# Shaping an antibody against a viral endonuclease

The target is a viral endonuclease: MRKEEQKMWDRLKPQMQALGVKYDRVESPATAPDFPDLAYTWGRRHGFIEMKATEIDDKGRLDLRHFTPGQRRWLRNRSPGGATWLLIRVYGPEEMWLVLKGTFAFSVADRPTLLDIEPFTYLTHKGGVTAEWLRQWLLQA

The starting design is an antibody Fv: VH: QVQLVQSGAEVKKPGESVKVSCKASGYNFTSYRMHWVRQAPGQGLEWMGWIIPLVGETQYNEKFKGRVTITADKSTSTAYMELSSLRSEDTAVYYCARSQFFALYWGQGTTVTVSS VL: DIQMTQSPSSLSASVGDRVTITCKASQNIGSDLAWYQQKPGKAPKLLISSASKLQSGVPSRFSGSGSGTDFTLTISSLQPEDFATYFCQQYSSPTPTFGQGTKVEIK

Here is the predicted structure of the unmutated complex.
């Protein structure tokens, strides 16, 4: 899904810039392979975002098998100290975005239905991401 | 069949507290958020907060923060909302509502009357 | 908070009329909007989610449209059981907010 994660970032980046958020997109280094894709600072708030892009299959399931146990541990273990987020773009006929707090990183199955993931979804959005929507959750950290 | 059954009407005096219950049946209680929303007489709907029953995480409307407490008991499939330091303007019908991606499915409501 | 403004606040209509209710959001909410019907003394009932998705068991005379900031609930041919108050609700924010309601009365 590296190509679809790049498309996800291409949609997200202009909206982050419009908010004036300080950010770094992080390639996973050999010494810290589970480090999240995005680190950000907004005023006195710091946060980390793991990004996943998936489609819904014909049985209604997301494919999150690339959300590794290491990435899940990273998000969960750091959630007491600050904002850690899982951001999922569901691409298809109607684009959908799901935001989950890192505290729930192990509550999310590898191939969940939307119903399976819903209790852990902090926020959802149908359509293209906007700066107004990002403001609704980035500053909650 | 999904049902949310709330406790009966309450009459309270200013300064007291009220605790409303909401018993869920017909679905997996821990699979969905529970919201609390109130409606003053002749007025619109006002969101008070939600809980994720599985883990106990909550978020509150800032207007009520410090006065509202939302809890859930997984063993009885029951959510609770407690509102303290009641005022006459807290007179309303209080609803619990189960969400599915924040679209709401409502209980029958509980009337709370606060009068001196 | 995202403000939701409904219009009109009330209307009178006859059975068979086409009724249109609008809801305006203070910011772009995409399609993160629901419509509810509330009869006197009853809890609200979900009619439409995702701005346009009709809920199971809701008559096809109800429809929703719009995205972004402007949304419409339409009743194509008003029936006696449709006299109620209608609310919109945004869920683009973790703090959902509601329109003030539109009361539909029999003429």
């Amino acid at each position: 899904m590296r190509k679809e994660e790049q498309k996800m970032w291409d949609r997200l980046k202009p909206q982050m810039q419009a908010l004036g958020v300080k950010y770094d997109r992080v390639e996973s280094p050999a010494t810290a392979p589970d480090f999240p894709d995005l680190a950000y600072t907004w005023g006195r708030r710091h946060g980390f975002i793991e990004m996943k892009a998936t489609e819904i299959d014909d049985k209604g399931r997301l494919d999150l098998r690339h959300f590794t146990p290491g990435q899940r541990r990273w998000l969960r273990n750091r959630s007491p100290g600050g904002a850690t987020w899982l951001l999922i773009r569901v691409y298809g006929p109607e684009e959908m975005w799901l935001v989950l707090k890192g505290t729930f990183a192990f509550s999310v199955a590898d191939r969940p239905t939307l119903l399976d993931i819903e209790p852990f979804t902090y926020l959802t959005h149908k359509g293209g991401v906007t700066a107004e929507w990002l403001r609704q959750w980035l500053l909650q950290a | 069949q999904v049902q949310l059954v709330q406790s009966g009407a309450e009459v309270k005096k200013p300064g007291e507290s009220v605790k409303v219950s909401c018993k869920a049946s017909g679905y997996n209680f821990t699979s969905y958020r529970m919201h609390w929303v109130r409606q003053a007489p002749g007025q619109g709907l006002e969101w008070m907060g939600w809980i994720i029953p599985l883990v106990g995480e909550t978020q509150y409307n800032e207007k009520f923060k410090g006065r509202v407490t939302i809890t859930a008991d997984k063993s009885t499939s029951t959510a609770y909302m407690e509102l303290s330091s009641l005022r006459s303007e807290d007179t309303a019908v209080y609803y619990c509502a189960r969400s599915q991606f924040f679209a709401l499915y409502w209980g029958q409501g509980t009337t709370v009357t606060v009068s001196s | 908070d995202i403000q939701m403004t409904q219009s009109p606040s009330s209307l009178s209509a006859s059975v068979g009329d086409r009724v249109t209710i609008t809801c305006k959001a203070s910011q772009n909410i995409g399609s993160d909007l629901a419509w509810y019907q509330q009869k006197p003394g009853k809890a609200p009932k979900l009619l439409i989610s995702s701005a346009s998705k009709l809920q199971s068991g809701v008559p096809s005379r109800f429809s929703g449209s719009g995205s972004g900031t402007d949304f419409t609930l339409t009743i194509s041919s008003l029936q006696p059981e449709d006299f109620a108050t209608y609310f919109c609700q945004q869920y683009s924010s973790p703090t959902p907010t509601f329109g003030q309601g539109t009361k539909v009365e029999i003429k």

Residues are numbered sequentially along each chain. All structures and outcomes here are computed rather than measured, so real binding may differ.

The heavy chain covers target F104 and the helical stretch from L114 to F120, while its E57 forms a salt bridge with target K101. The light chain lies along the target strand from Y122 to K126 and reaches E132 and Q136. Each mutant is compared with the working design, the best one so far.

## The light-chain loops and CDR-H1

Light-chain N28 grazes target T130. Would N to Q at position 28 improve the predicted fit?

Result: No, it is a setback. The longer amide brushes target E132 instead, apparently gaining no useful grip.

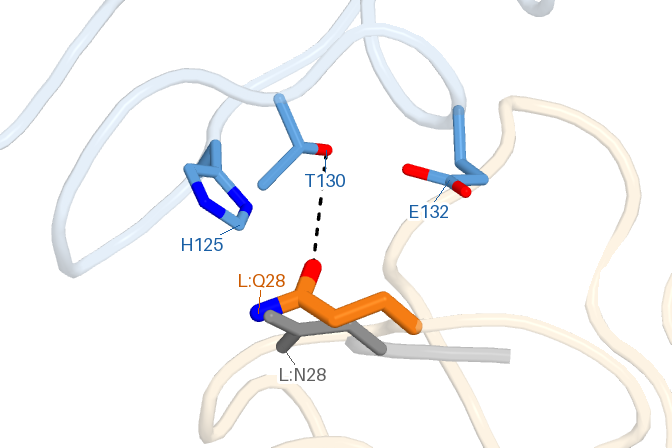
Light-chain N to Q at position 28 near target H125, T130 and E132, with the old side chain gray, the new one orange and the target blue. In every panel, a dashed line is a polar contact in that particular model; some don't hold up in repeat predictions, and the text doesn't count them.

Light-chain P94 rests against target Y122 and L123. Does N-to-C backbone freedom from P to V at position 94 improve modelled complementarity?

Result: No, predicted binding worsens sharply, and no reliable pose emerges. In this setting, proline's rigidity may help hold CDR-L3 in shape.

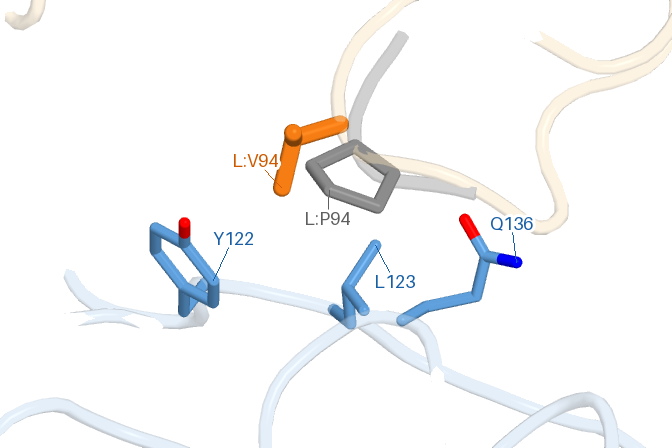
Light-chain P to V at position 94, beside target Y122, L123 and Q136.

Heavy-chain S31 skims target E118 and P119, and Y32 leans on L115. Would you expect heavy-chain S to I at position 31 and Y to K at 32, plus light-chain P to S at 94, to loosen the hold?

Result: Yes, the predicted hold loosens greatly, leaving the pose uncertain. Lost hydrophobic packing is plausible, but no single edit can be blamed.

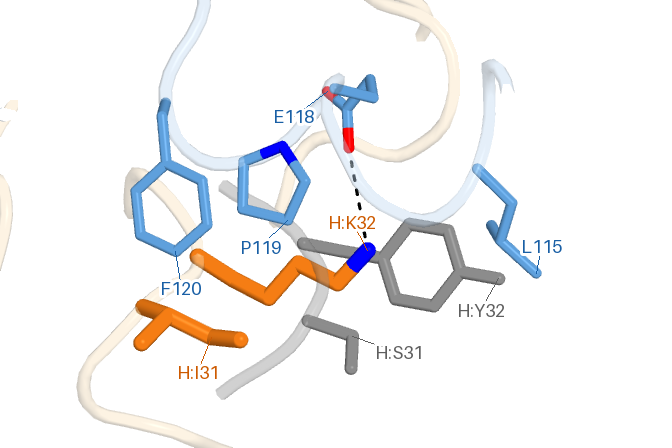
Heavy-chain edits at 31 and 32, near target L115, E118, P119 and F120.

## Around target F120 and the light-chain rim

Heavy-chain L54 contacts target F120. Would you expect L to A at position 54 to destabilise the complex?

Result: Yes, it is likely destabilised. Alanine still reaches F120 but presumably buries less of it, and heavy-chain F101 stops packing against target E118.

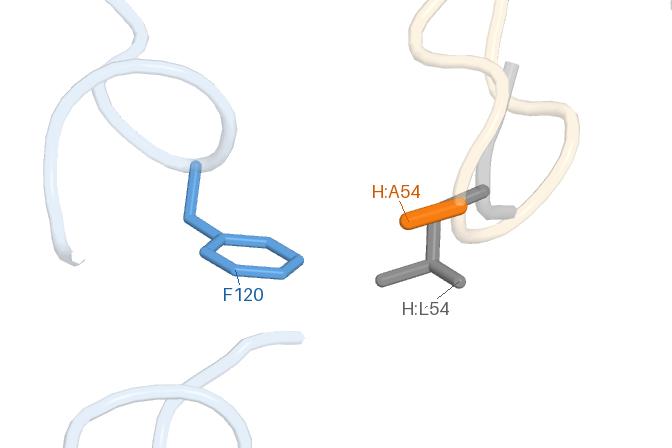
Heavy-chain L to A at position 54, beside target F120.

Heavy-chain R33 hydrogen-bonds to the target T121 backbone and touches Y122, while light-chain S92 lies loosely near target H125 and W133. Would heavy-chain R to K at position 33 and L to A at 54, with light-chain S to D at 92, improve the prediction?

Result: Yes, and this mutant becomes the working design. K33 bonds to the target backbone at E118, P119 and T121, while D92 bonds to H125 and packs against W133. A54 lets go of F120, which heavy-chain I52 now touches. Since alanine alone hurt, the new polar contacts may drive the gain, though neither edit is isolated.

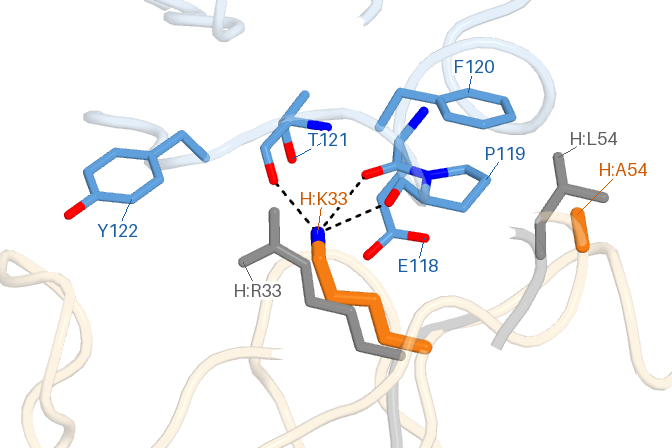
Heavy-chain edits at 33 and 54, with target E118 through Y122.

Light-chain S31 only brushes target K126. Does S to K at position 31 improve modelled complementarity?

Result: No, predicted binding is about the same, so serine stays. Lysine is equally distant from K126 and probably faces solvent.

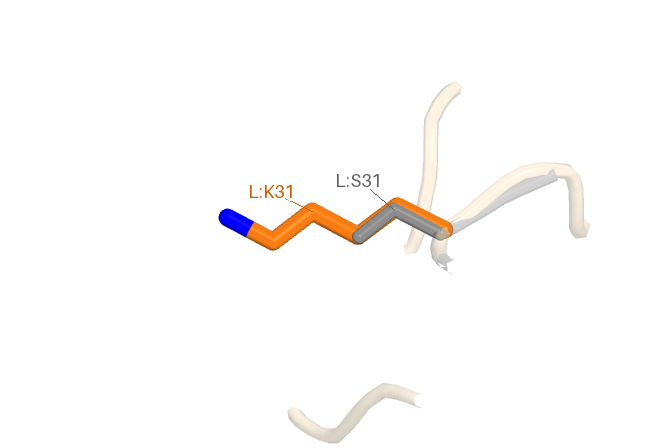
Light-chain S to K at position 31, with no target residue close enough to draw.

## The CDR3 loops and their neighbours

Heavy-chain S99 just reaches target E118. Would you expect S to G at position 99 to loosen the hold?

Result: Yes, the predicted loss is large, with no dependable pose. Glycine may leave CDR-H3 too flexible.

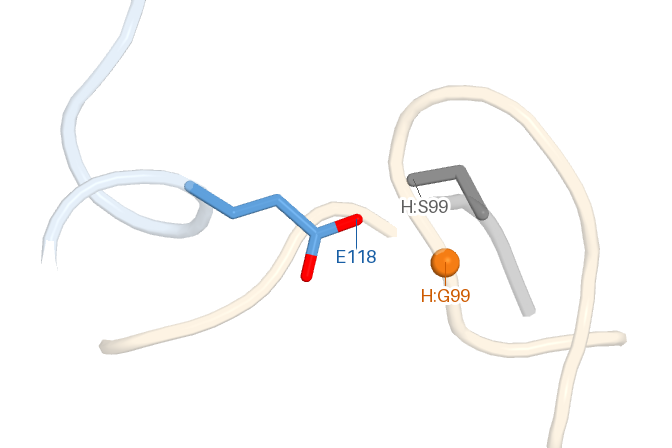
Heavy-chain S to G at position 99, near target E118.

Light-chain Q27 touches target E132, and D32 meets H125 and bonds to the K126 backbone. Would light-chain Q to P at position 27 and D to R at 32, with heavy-chain S to G at 99, be expected to destabilise the complex?

Result: Yes, likely severely, and the pose is again unresolved. The glycine edit does this alone, so little is learned about the others.

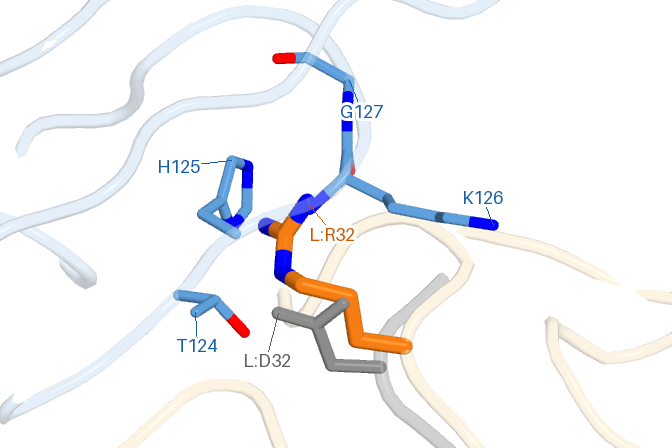
Light-chain D to R at position 32, overlaid on the working design's pose near target T124 through G127.

Light-chain Y91 lightly touches target L123 and T124. Would Y to P at position 91 improve the predicted fit?

Result: No, it is a major setback, with no convincing placement. Such faint contacts hardly explain this, but proline may distort CDR-L3.

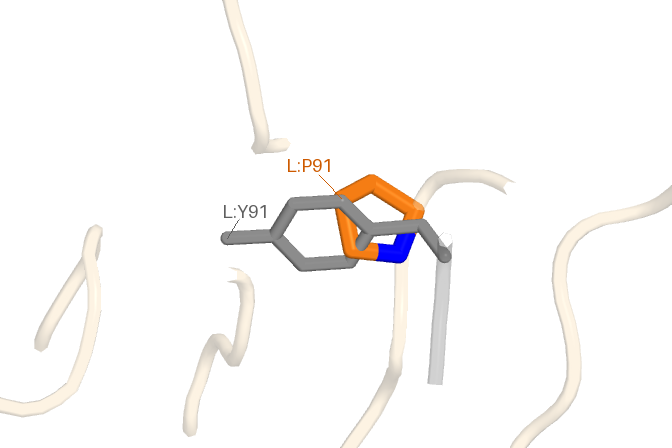
Light-chain Y to P at position 91, with no target residue close enough to draw.

Heavy-chain K33 bonds to the target backbone around P119. Does K to Y at position 33 improve modelled complementarity?

Result: No, predicted binding is far worse and the pose is in doubt. A stiff ring probably cannot reach the backbone carbonyls as flexible lysine or arginine can.

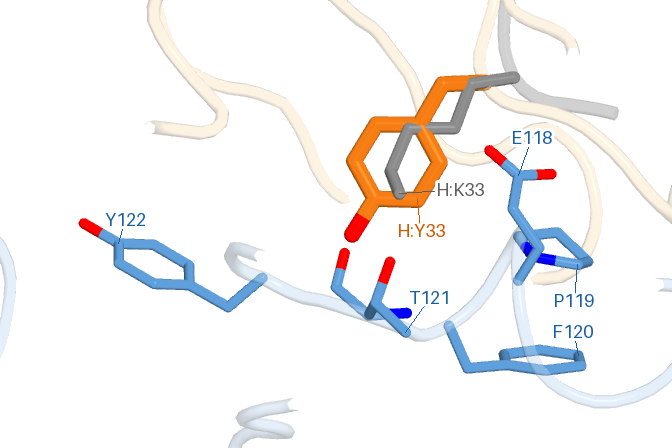
Heavy-chain K to Y at position 33, overlaid on the working design's pose near target E118 through Y122.

Heavy-chain S99 still sits at the edge of target E118. Would you expect S to N at position 99 to loosen the hold?

Result: Yes, the predicted hold loosens greatly. Yet asparagine bonds to E118, and light-chain D92 gains packing with target H125, so contacts do not explain the loss. With glycine also poor, the loop may need serine's particular size.

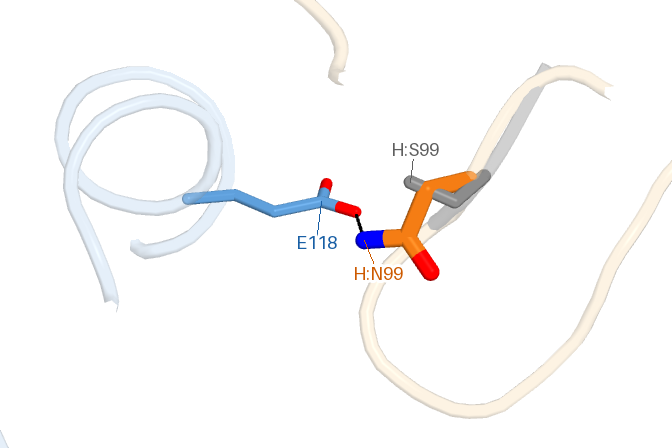
Heavy-chain S to N at position 99, beside target E118.

Light-chain P94 now touches target Y122, L123 and Q136. Would you expect P to V at position 94 to destabilise this complex?

Result: No, it is likely stabilised, and the edit is carried forward. Valine keeps the Y122 and L123 packing and adds a backbone hydrogen bond to Q136. The same edit was very costly earlier, so its value seems to depend on the intervening edits, perhaps nearby D92.

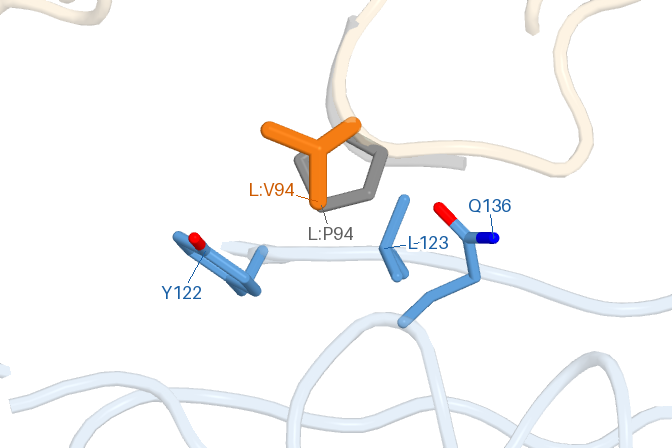
Light-chain P to V at position 94, with target Y122, L123 and Q136.

Heavy-chain F102 lies against target E118 and T124, its backbone bonding to E118. Would F to G at position 102 improve the prediction?

Result: No, it is a lateral change and is not kept. Glycine makes no lasting contact and light-chain V94 leaves target L123, but a new salt bridge from light-chain K53 to target E94 may compensate.

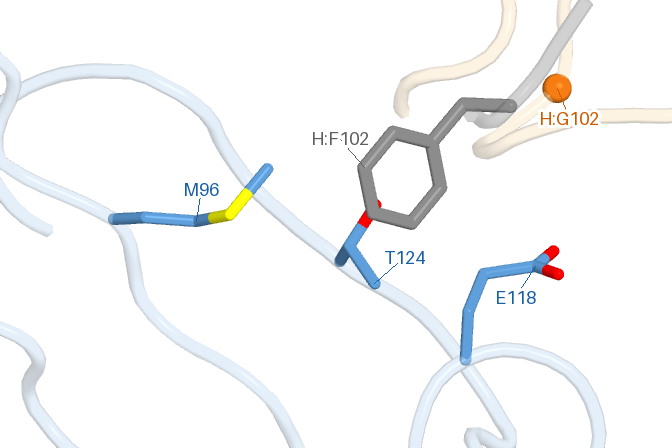
Heavy-chain F to G at position 102, near target M96, E118 and T124.

## The surface around target K126

Light-chain D32 contacts target H125 and bonds to the K126 backbone. Does D to H at position 32 improve modelled complementarity?

Result: No, predicted binding worsens markedly. Histidine packs along target T124 to K126 and bonds to their stretch of backbone, but light-chain V94 loses its L123 packing and Q136 bond. The ring may lever the light chain out of position.

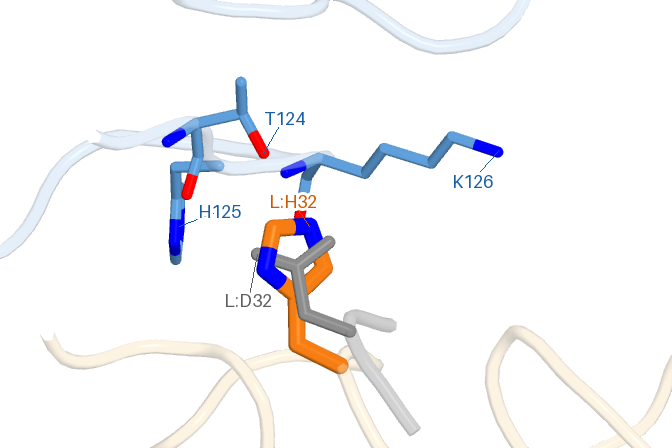
Light-chain D to H at position 32, beside target T124, H125 and K126.

From the same light-chain aspartate, would you expect D to T at position 32 to loosen the hold?

Result: No, the predicted hold tightens, giving a new working design. Threonine keeps the K126 backbone bond and packs against K126 instead of H125. Heavy-chain S99 and Q100 gain bonds to target E118 and F102 reaches L98, although I52 leaves F120. A compact side chain may let both chains settle.

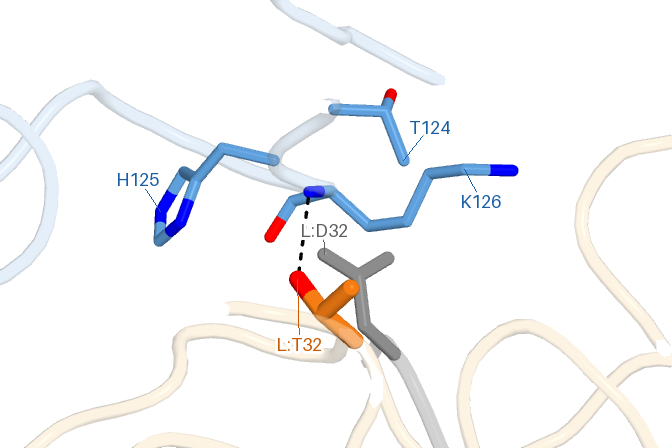
Light-chain D to T at position 32, beside target T124, H125 and K126.

Heavy-chain F102 now touches target L98, E118, T121 and T124. Would you expect F to W at position 102 to destabilise the complex?

Result: No, stability likely stays the same, and phenylalanine remains. Tryptophan also reaches target M96 and K126 and bonds to T121, but heavy-chain Q100 loses its E118 bond. As with glycine, gains and losses seem to cancel.

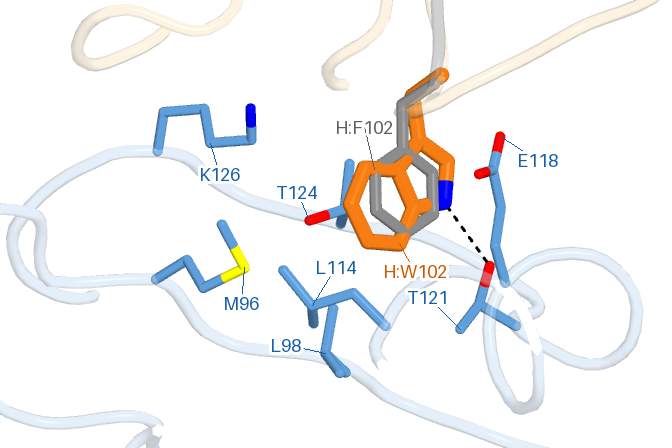
Heavy-chain F to W at position 102, among target residues including M96, L98, E118, T121 and K126.

Heavy-chain F101 covers target L114 and L115, while light-chain I29 and G30 graze H125 and K126. Would heavy-chain F to D at position 101, with light-chain I to V at 29 and G to K at 30, improve the predicted fit?

Result: No, it is a large setback. D101 forms a salt bridge with target K126, K30 meets H125 and T130, and V29 stays peripheral. However, the leucine packing and the heavy-chain Q100 bond to E118 disappear. Uncovering the leucines is a plausible cause, though the edits are not separated.

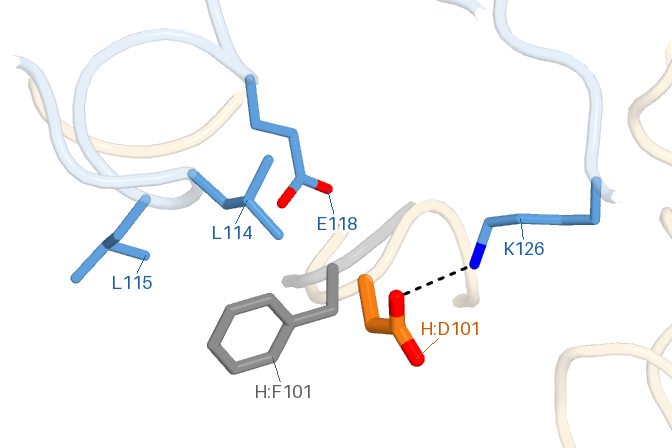
Heavy-chain F to D at position 101, near target L114, L115, E118 and K126.

## What this target wants

The best design carries heavy-chain K33 and A54 with light-chain T32, D92 and V94. It is predicted to be far better than the start, with a confidently modelled interface.

Its sequence is: VH: QVQLVQSGAEVKKPGESVKVSCKASGYNFTSYKMHWVRQAPGQGLEWMGWIIPAVGETQYNEKFKGRVTITADKSTSTAYMELSSLRSEDTAVYYCARSQFFALYWGQGTTVTVSS VL: DIQMTQSPSSLSASVGDRVTITCKASQNIGSTLAWYQQKPGKAPKLLISSASKLQSGVPSRFSGSGSGTDFTLTISSLQPEDFATYFCQQYDSVTPTFGQGTKVEIK

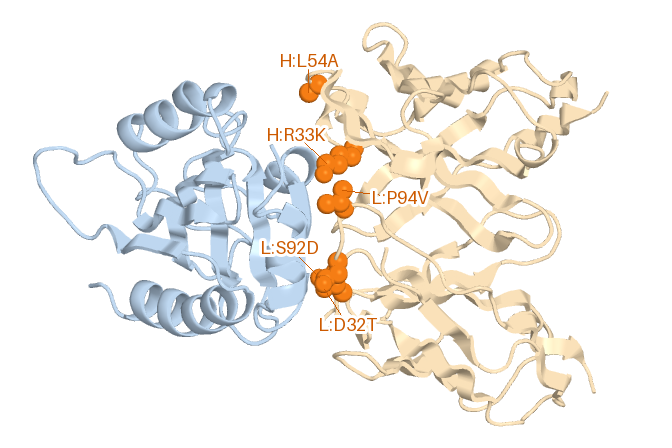
The final complex, with the target pale blue, the binder pale orange and changed side chains as orange spheres.

On the heavy chain, the predictions favor flexible, positive K33 against the target backbone near T121, and serine at 99 beside E118, which the CDR-H3 backbone also grips. Aromatic Y32 and F101 cover the target leucines, I52 and V55 meet F104, and E57 pairs with K101, though these are not tested singly. Position 102 tolerates very different sizes.

On the light chain, they favor compact, polar T32 at target K126, D92 bonding to H125, and small hydrophobic V94 against Y122 and L123, with valine helping only after the earlier edits.

They argue against rings at heavy-chain 33 or light-chain 32, glycine or asparagine at heavy-chain 99, and proline at light-chain 91. Extra contacts at one site are a poor guide unless the rest of the interface stays seated.